The target is the Type I restriction-modification system methyltransferase subunit from Pasteurellaceae, possibly a single domain of it.

Target sequence: MTAQQDSSASLSQQQAFLKELDARLWTAAEPLRNQLSASDYKHIVLGLIFLKYISDSFTAHRKKLLT

Starting binder sequence: NKALKKFWKALLKDQGKLINHFSEEEDDEETKILVKELRNQSEVDLKVWKALKKDDKDKASELLEFAAKIIEKQFKTIDKIIEKEE

Co-folded model of the target and the binder:
């Protein structure tokens, strides 16, 4: 039996937060798609994903610092 | 254009907030690395923004490609830190 500690539930909360932030960033980035090549736009999207990844890392680290 | 300006302002502002928060608490190796990587990205993103404002699309494209290569290395560095979770 593969009973996991609800890592999926915590991941679901994180995914919901990412979806909301993603929607705002994607909306703001939409006009850039028309001003940049597909390749350049893809690089901007990569940068947004990286920033989100770092933000999540900061959140986990900050929780640790509160101890 | 307004949308482009708004997007870039928000991006740089978020990077600055993260840098400030973690610079005040530099006890961890993770924090020092994250701050360093954010500073590097912010410098390159500023150059891209300046090129876009001058309508120099060829220069902006070169800078974006360069930034993407840096980010790929940064993902590997951050993945190692996250994997440890110690």
């Amino acid at each position: 039996m593969t009973a996991q500690q609800d890592s999926s539930a915590s991941l679901s909360q994180q995914q919901a937060f990412l979806k909301e932030l993603d929607a705002r960033l994607w909306t703001a980035a939409e006009p850039l798609r028309n001003q940049l090549s597909a390749s350049d736009y893809k690089h901007i999207v990569l940068g947004l994903i990286f920033l989100k990844y770092i933000s999540d890392s900061f959140t986990a680290h900050r929780k640790k610092l509160l101890t | 254009n307004k949308a482009l300006k708004k997007f870039w302002k928000a991006l740089l502002k978020d990077q600055g907030k993260l840098i400030n928060h973690f610079s005040e608490e530099e006890d961890d190796e993770e924090t020092k690395i994250l701050v360093k990587e954010l500073r590097n990205q912010s410098e390159v993103d500023l150059k891209v923004w300046k090129a876009l404002k001058k309508d120099d699309k060829d220069k902006a494209s070169e800078l974006l490609e360069f930034a993407a290569k840096i980010i790929e290395k940064q993902f590997k560095t951050i993945d190692k830190i996250i994997e440890k979770e110690e």

Every structure and outcome here comes from computer prediction, not from an experiment.

Problem: What does the substitution F22M, in the binder's first helix, do to the starting design?

Solution: The candidate comes out ahead in the prediction and becomes the baseline. The start has no reliable placement on the target, whereas binder Met22 now rests against target Ile54 and Phe58. A flexible hydrophobic chain may fit this patch more easily than a rigid ring.

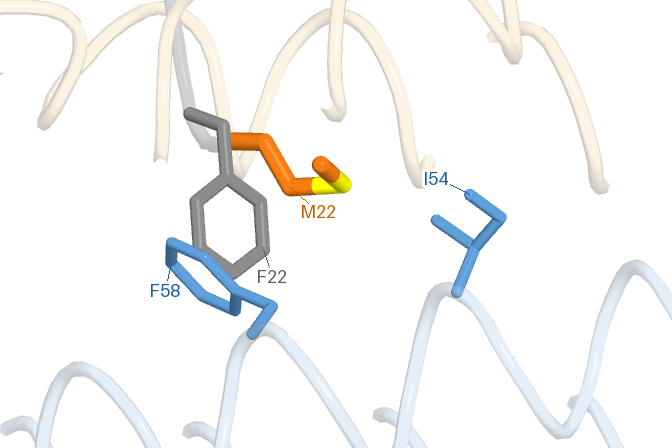
F22M near target Ile54 and Phe58, with the old binder laid onto the new pose, the old side chain gray, the new one orange and target residues blue. Throughout, dashed lines are the polar contacts of just the one model drawn; only those that persist from model to model count as bonds in the text.

Problem: How do D28V, in a binder loop, and D79W, in the third helix, fare together?

Solution: Predicted affinity is lower, so the baseline stays. Binder Asp28 and Asp79 hydrogen-bond to target His61 and Tyr53, respectively. Valine only grazes the histidine, and tryptophan leans on the tyrosine without the bond. Either lost bond could be responsible, despite new contacts elsewhere.

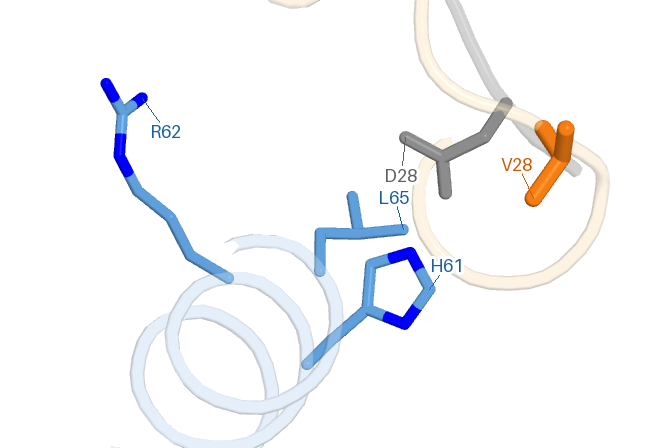
D28V with target His61, Arg62 and Leu65.

Problem: What follows from pairing M22H with T31I?

Solution: The candidate is far less likely to bind, by the model, and is dropped. Binder Met22 and Thr31 both touch target Phe58 in the baseline, but now no dependable complex forms. The more polar histidine may suit that greasy patch poorly, though isoleucine could also contribute.

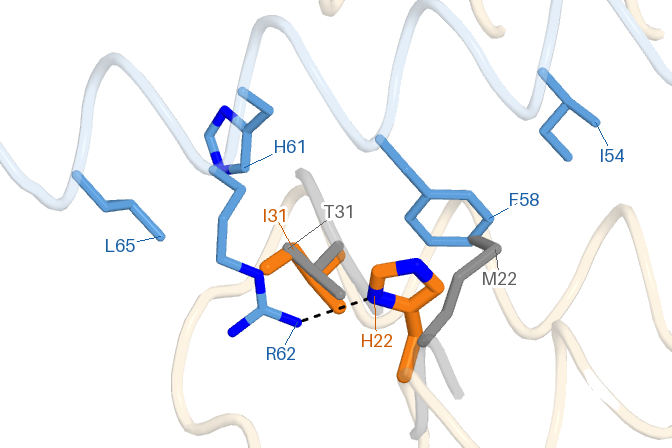
M22H and T31I with target Ile54, Phe58, His61, Arg62 and Leu65.

Problem: Does E86Y, at the binder's C-terminus, matter?

Solution: Predicted affinity is essentially unchanged, and the baseline stands. Binder Glu86 only brushes target Lys64, and tyrosine finds no lasting partner, so this end seems peripheral.

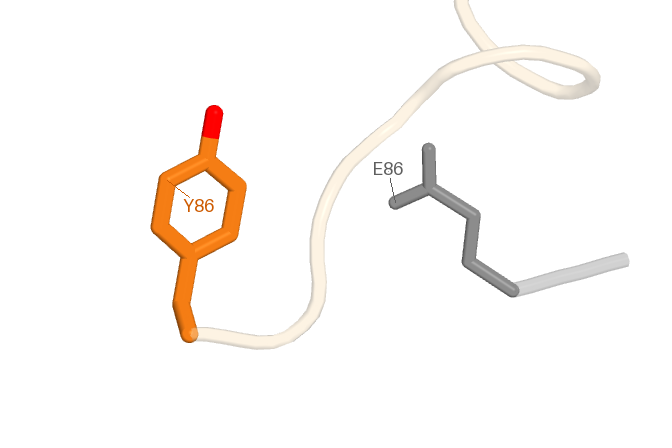
E86Y, with the old binder laid onto the new pose and no target residue close enough to draw.

Problem: What happens when D79E lengthens an acidic side chain?

Solution: The candidate finishes level in the prediction and is not adopted. Binder Asp79's hydrogen bond to target Tyr53 gives way to a faint touch from glutamate. That bond appears dispensable, at least while the position stays acidic.

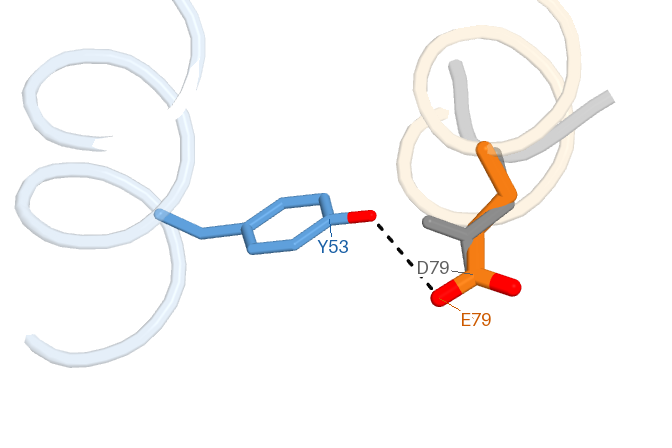
D79E with target Tyr53.

Problem: How does the first helix take A3I and M22S?

Solution: The pair is expected to reduce affinity sharply and is discarded. Binder Ala3 only skims target Leu32 and Gln35, while Met22 covers target Ile54 and Phe58. The candidate has no trustworthy placement, plausibly because small, polar serine cannot supply that cover, although A3I is not tested alone.

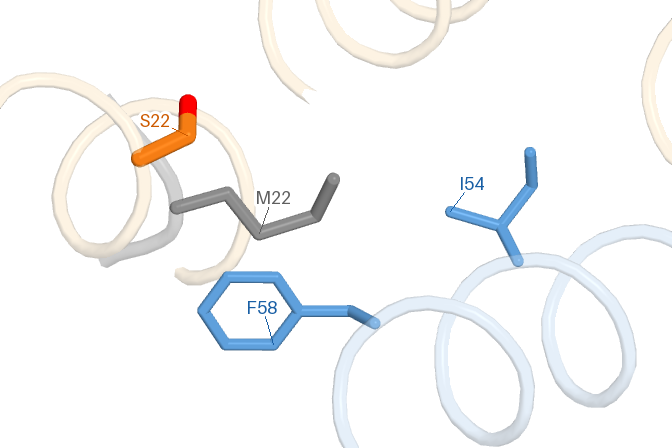
M22S, laid onto the baseline pose, with target Ile54 and Phe58.

Problem: What about L11M with L18P, in the same helix?

Solution: This candidate falls far behind in the prediction and is set aside. Binder Leu11 and Leu18 meet target Leu25 and Leu51, respectively, in the baseline; afterward the model cannot settle on a complex. Proline disrupts helical backbone hydrogen bonding, making it the likelier culprit.

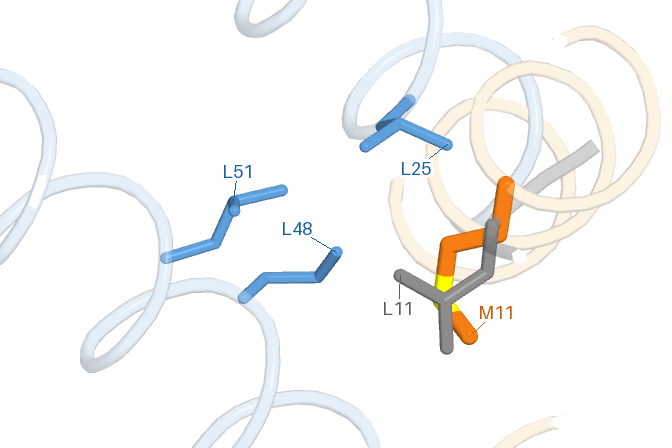
L11M, laid onto the baseline pose, with target Leu25, Leu48 and Leu51.

Problem: What is the effect of F7N in the first helix and E72H in the third?

Solution: Binding is predicted to be much weaker, and neither is kept. Binder Phe7 fills a hydrophobic pocket of target Leu25, Ala28, Ala29, Leu32, Ile44 and Leu48, whereas binder Glu72 scarcely reaches target Leu46. The placement becomes uncertain, probably because asparagine is too small and polar for the pocket.

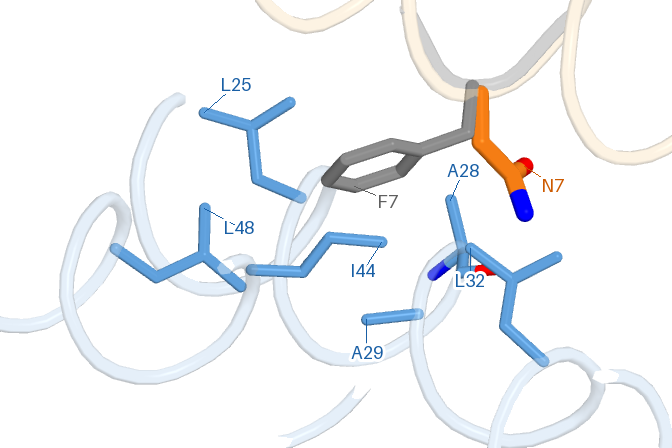
F7N, laid onto the baseline pose, with target Leu25, Ala28, Ala29, Leu32, Ile44 and Leu48.

Problem: How do A10V and E25Q, both in the first helix, compare with the baseline?

Solution: The candidate is predicted to bind more tightly and becomes the baseline. Binder Ala10 hardly reaches target Leu25, but the larger valine sits against both it and target Arg24. Binder Gln25 stays on target Phe58 and replaces glutamate's salt bridge to target Arg62 with hydrogen bonds, including one involving backbone. Binder Thr31 also bonds to that arginine, and binder His21 reaches target Phe58. Either substitution could drive the gain.

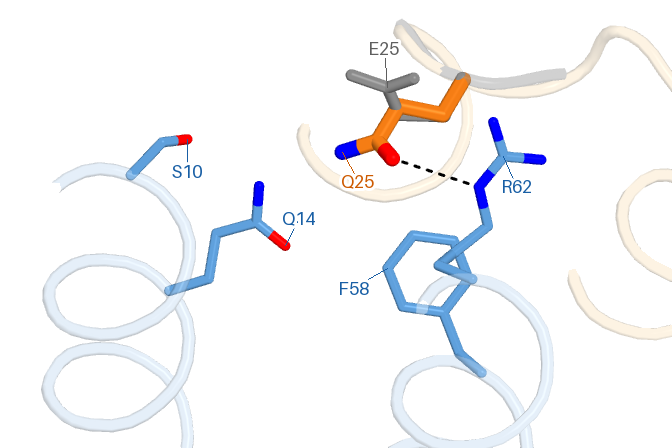
E25Q with target Ser10, Gln14, Phe58 and Arg62.

Problem: What do E37H and L38Q do in the second helix?

Solution: Predicted affinity holds about steady, so the baseline remains. Binder position 37 grazes target Phe50 either way. Binder Leu38's packing against target Ile54 becomes light glutamine contact with target Phe50, Leu51 and Ile54. Gains and losses elsewhere may cancel.

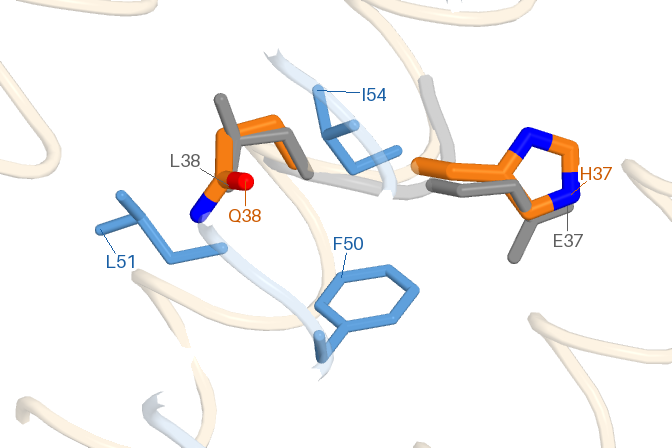
E37H and L38Q with target Phe50, Leu51 and Ile54.

Problem: What does reversing a charge with K17E do?

Solution: The prediction is about even, and the substitution is not kept. Binder Lys17 lies against target Phe17, near the like-charged target Arg24. Glutamate retains the ring contact and forms a salt bridge to the arginine, while binder Thr31 loses its bond to target Arg62. Better charge pairing need not raise predicted affinity.

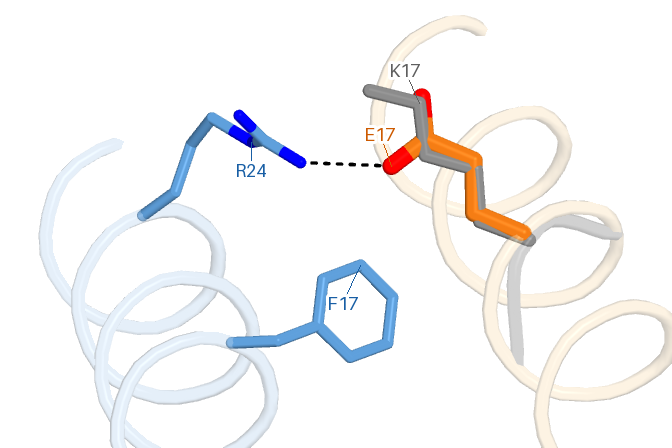
K17E with target Phe17 and Arg24.

Problem: How does E37K combine with I78V, in the third helix?

Solution: The candidate roughly ties in the prediction, leaving the baseline in place. Binder position 37 remains marginal. Binder Ile78 touches target Phe50, Tyr53 and Ile54, and the shorter valine keeps only the tyrosine. New contact between binder Leu38 and target Leu51 may compensate.

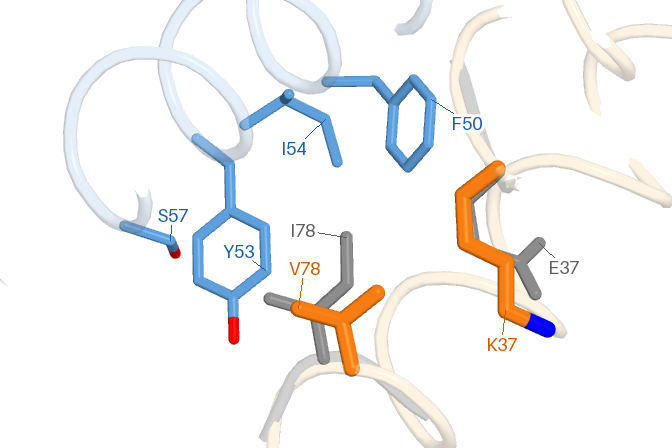
E37K and I78V with target Phe50, Tyr53, Ile54 and Ser57.

Problem: What results from N1W, at the N-terminus, with L34I, in the second helix?

Solution: The candidate is less likely to bind, by the model, and is not retained. Tryptophan forfeits binder Asn1's hydrogen bond to target Gln35. Binder Leu34 touches target Ser57 and Phe58, but isoleucine, branching nearer the backbone, keeps only the ring. Either loss could matter.

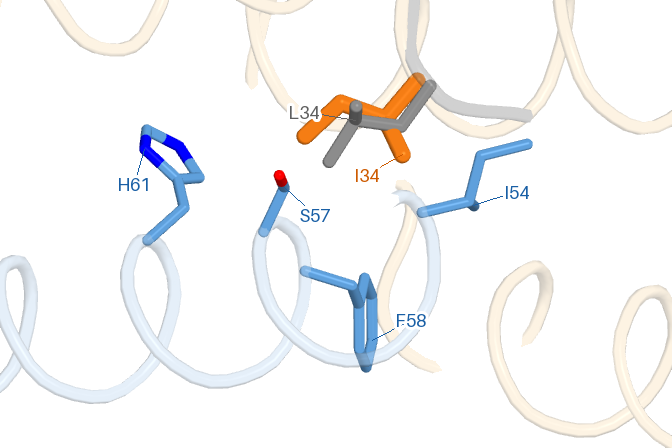
L34I with target Ile54, Ser57, Phe58 and His61.

Problem: How does the third helix respond to I71F and E85L?

Solution: Predicted affinity drops, and the baseline holds. Binder Phe71 adds target Gly47 to isoleucine's contacts with target Leu46 and Phe50. Binder Leu85 stays against target His61 and Lys64 and adds Ala60, but loses glutamate's hydrogen bond to the histidine. The added packing may not repay that bond, or the ring may crowd its site.

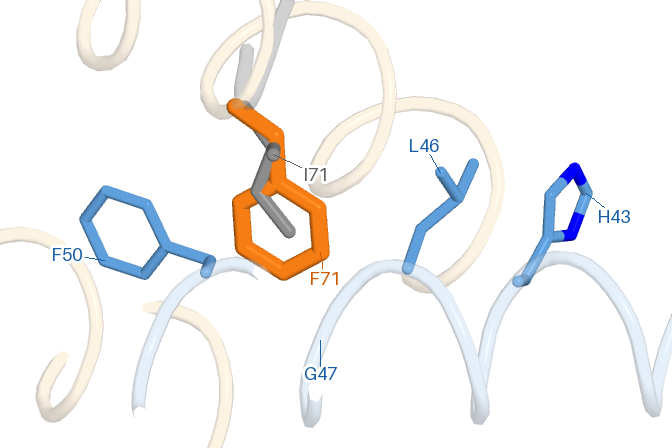
I71F with target His43, Leu46, Gly47 and Phe50.

Problem: What happens with V10W and F75L?

Solution: The candidate lands far behind in the prediction and is abandoned. In the baseline, binder Val10 meets target Arg24 and Leu25, and binder Phe75 nestles among target Ile49, Phe50 and Tyr53. No convincing complex remains. Tryptophan may be too bulky, or leucine a poor replacement among aromatic rings.

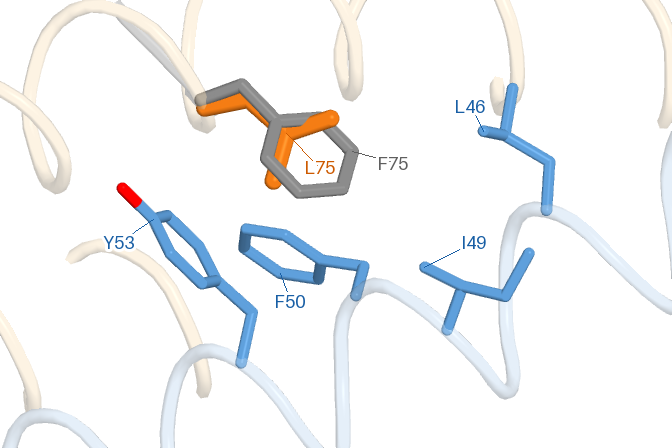
F75L, laid onto the baseline pose, with target Leu46, Ile49, Phe50 and Tyr53.

Problem: What do L34M and Q41K, both in the second helix, bring?

Solution: Predicted affinity is much higher, making this the new baseline. Binder Met34 keeps leucine's contacts with target Ser57 and Phe58 and extends to Ile54 and His61. Binder Lys41 spans target Gly47, Phe50 and Leu51, where glutamine met only Phe50. Long, flexible chains probably follow this surface well, with lysine contributing its hydrocarbon stem, but their shares cannot be separated.

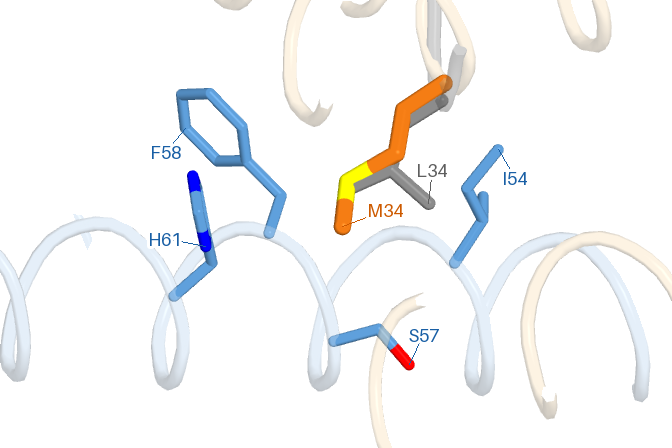
L34M with target Ile54, Ser57, Phe58 and His61.

Problem: Do L64M and I71T, in the third helix, shift the outcome?

Solution: The model expects about the same affinity, so neither is adopted. Binder Met64 adds target Ile44 to leucine's contact with target Asp40. Binder Thr71 still meets target Leu46 and Phe50, suggesting that a smaller branched residue suffices.

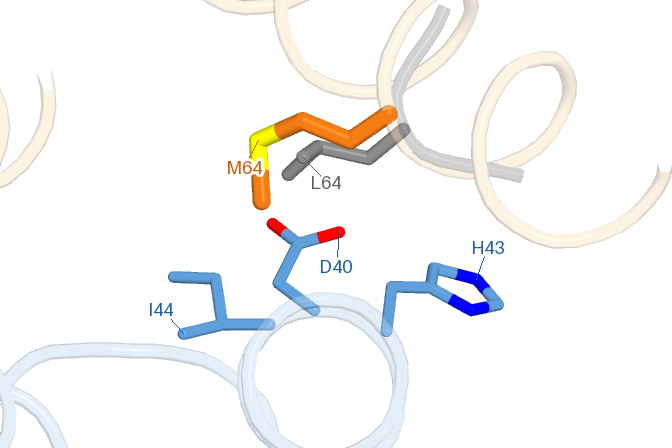
L64M with target Asp40, His43 and Ile44.

Problem: What does K17E do on this baseline, alongside L38R?

Solution: The candidate is predicted to bind far more weakly and is dropped. Binder Glu17 again pairs with target Arg24. Binder Arg38 presses against target Ile54, which leucine only brushes, while binder Lys41 loses target Gly47 and Phe50, and binder Gln15 loses target Leu51. Since K17E alone was neutral earlier, arginine is the likelier cause, perhaps crowding or repelling binder Lys41.

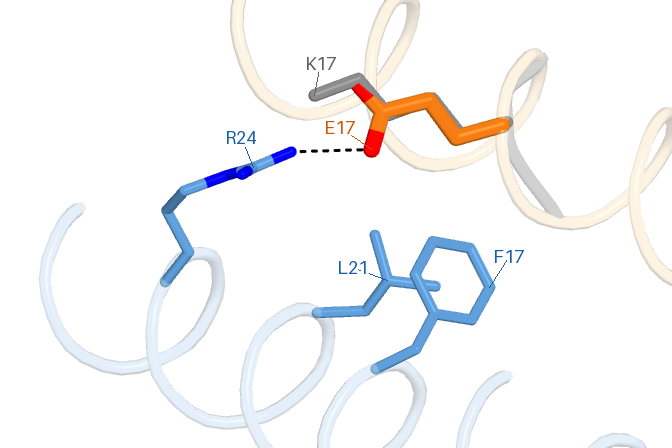
K17E with target Phe17, Leu21 and Arg24.

Problem: How do E65A and Q74R, in the third helix, fare?

Solution: They are expected to reduce affinity, and the baseline stays. Binder Glu65 lies against target His43, which alanine hardly reaches, while binder position 74 keeps target Phe50. Binder Asn1's bond to target Gln35 and binder Phe75's contact with target Leu46 also disappear. Lost coverage of the histidine may contribute, though neither substitution is isolated.

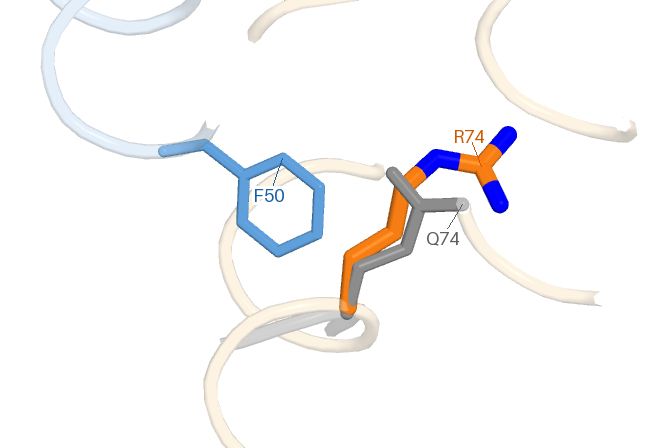
Q74R with target Phe50.

The best design carries F22M, A10V, E25Q, L34M and Q41K. It comes out far ahead of the start in the prediction, with a confidently modelled interface.

Final binder sequence: NKALKKFWKVLLKDQGKLINHMSEQEDDEETKIMVKELRNKSEVDLKVWKALKKDDKDKASELLEFAAKIIEKQFKTIDKIIEKEE

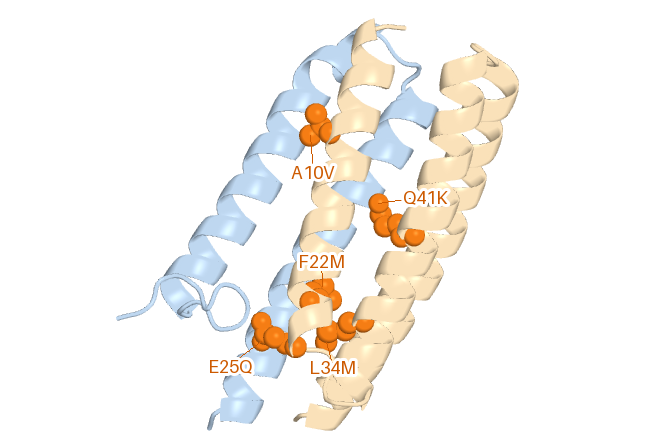
The final complex, with the target pale blue, the binder pale orange and side chains differing from the start as orange spheres.

The predictions favor broad hydrophobic coverage of this target's helices. That means an aromatic at binder position 7 for the pocket around target Leu25 and Ile44, and another at 75 beside target Phe50 and Tyr53. They favor a modest valine at binder 10, flexible methionines at 22 and 34 around target Phe58, and lysine's long stem at 41 across target Phe50 and Leu51. Near target His61 and Arg62, they favor hydrogen-bonding side chains such as binder Gln25, Asp28, Thr31 and Glu85.

The choices to avoid are inferred from paired substitutions: polar residues at binder 7 or 22, proline within the first helix, great bulk at 10, arginine at 38 beside Lys41, and hydrophobic replacements for the partners of target His61.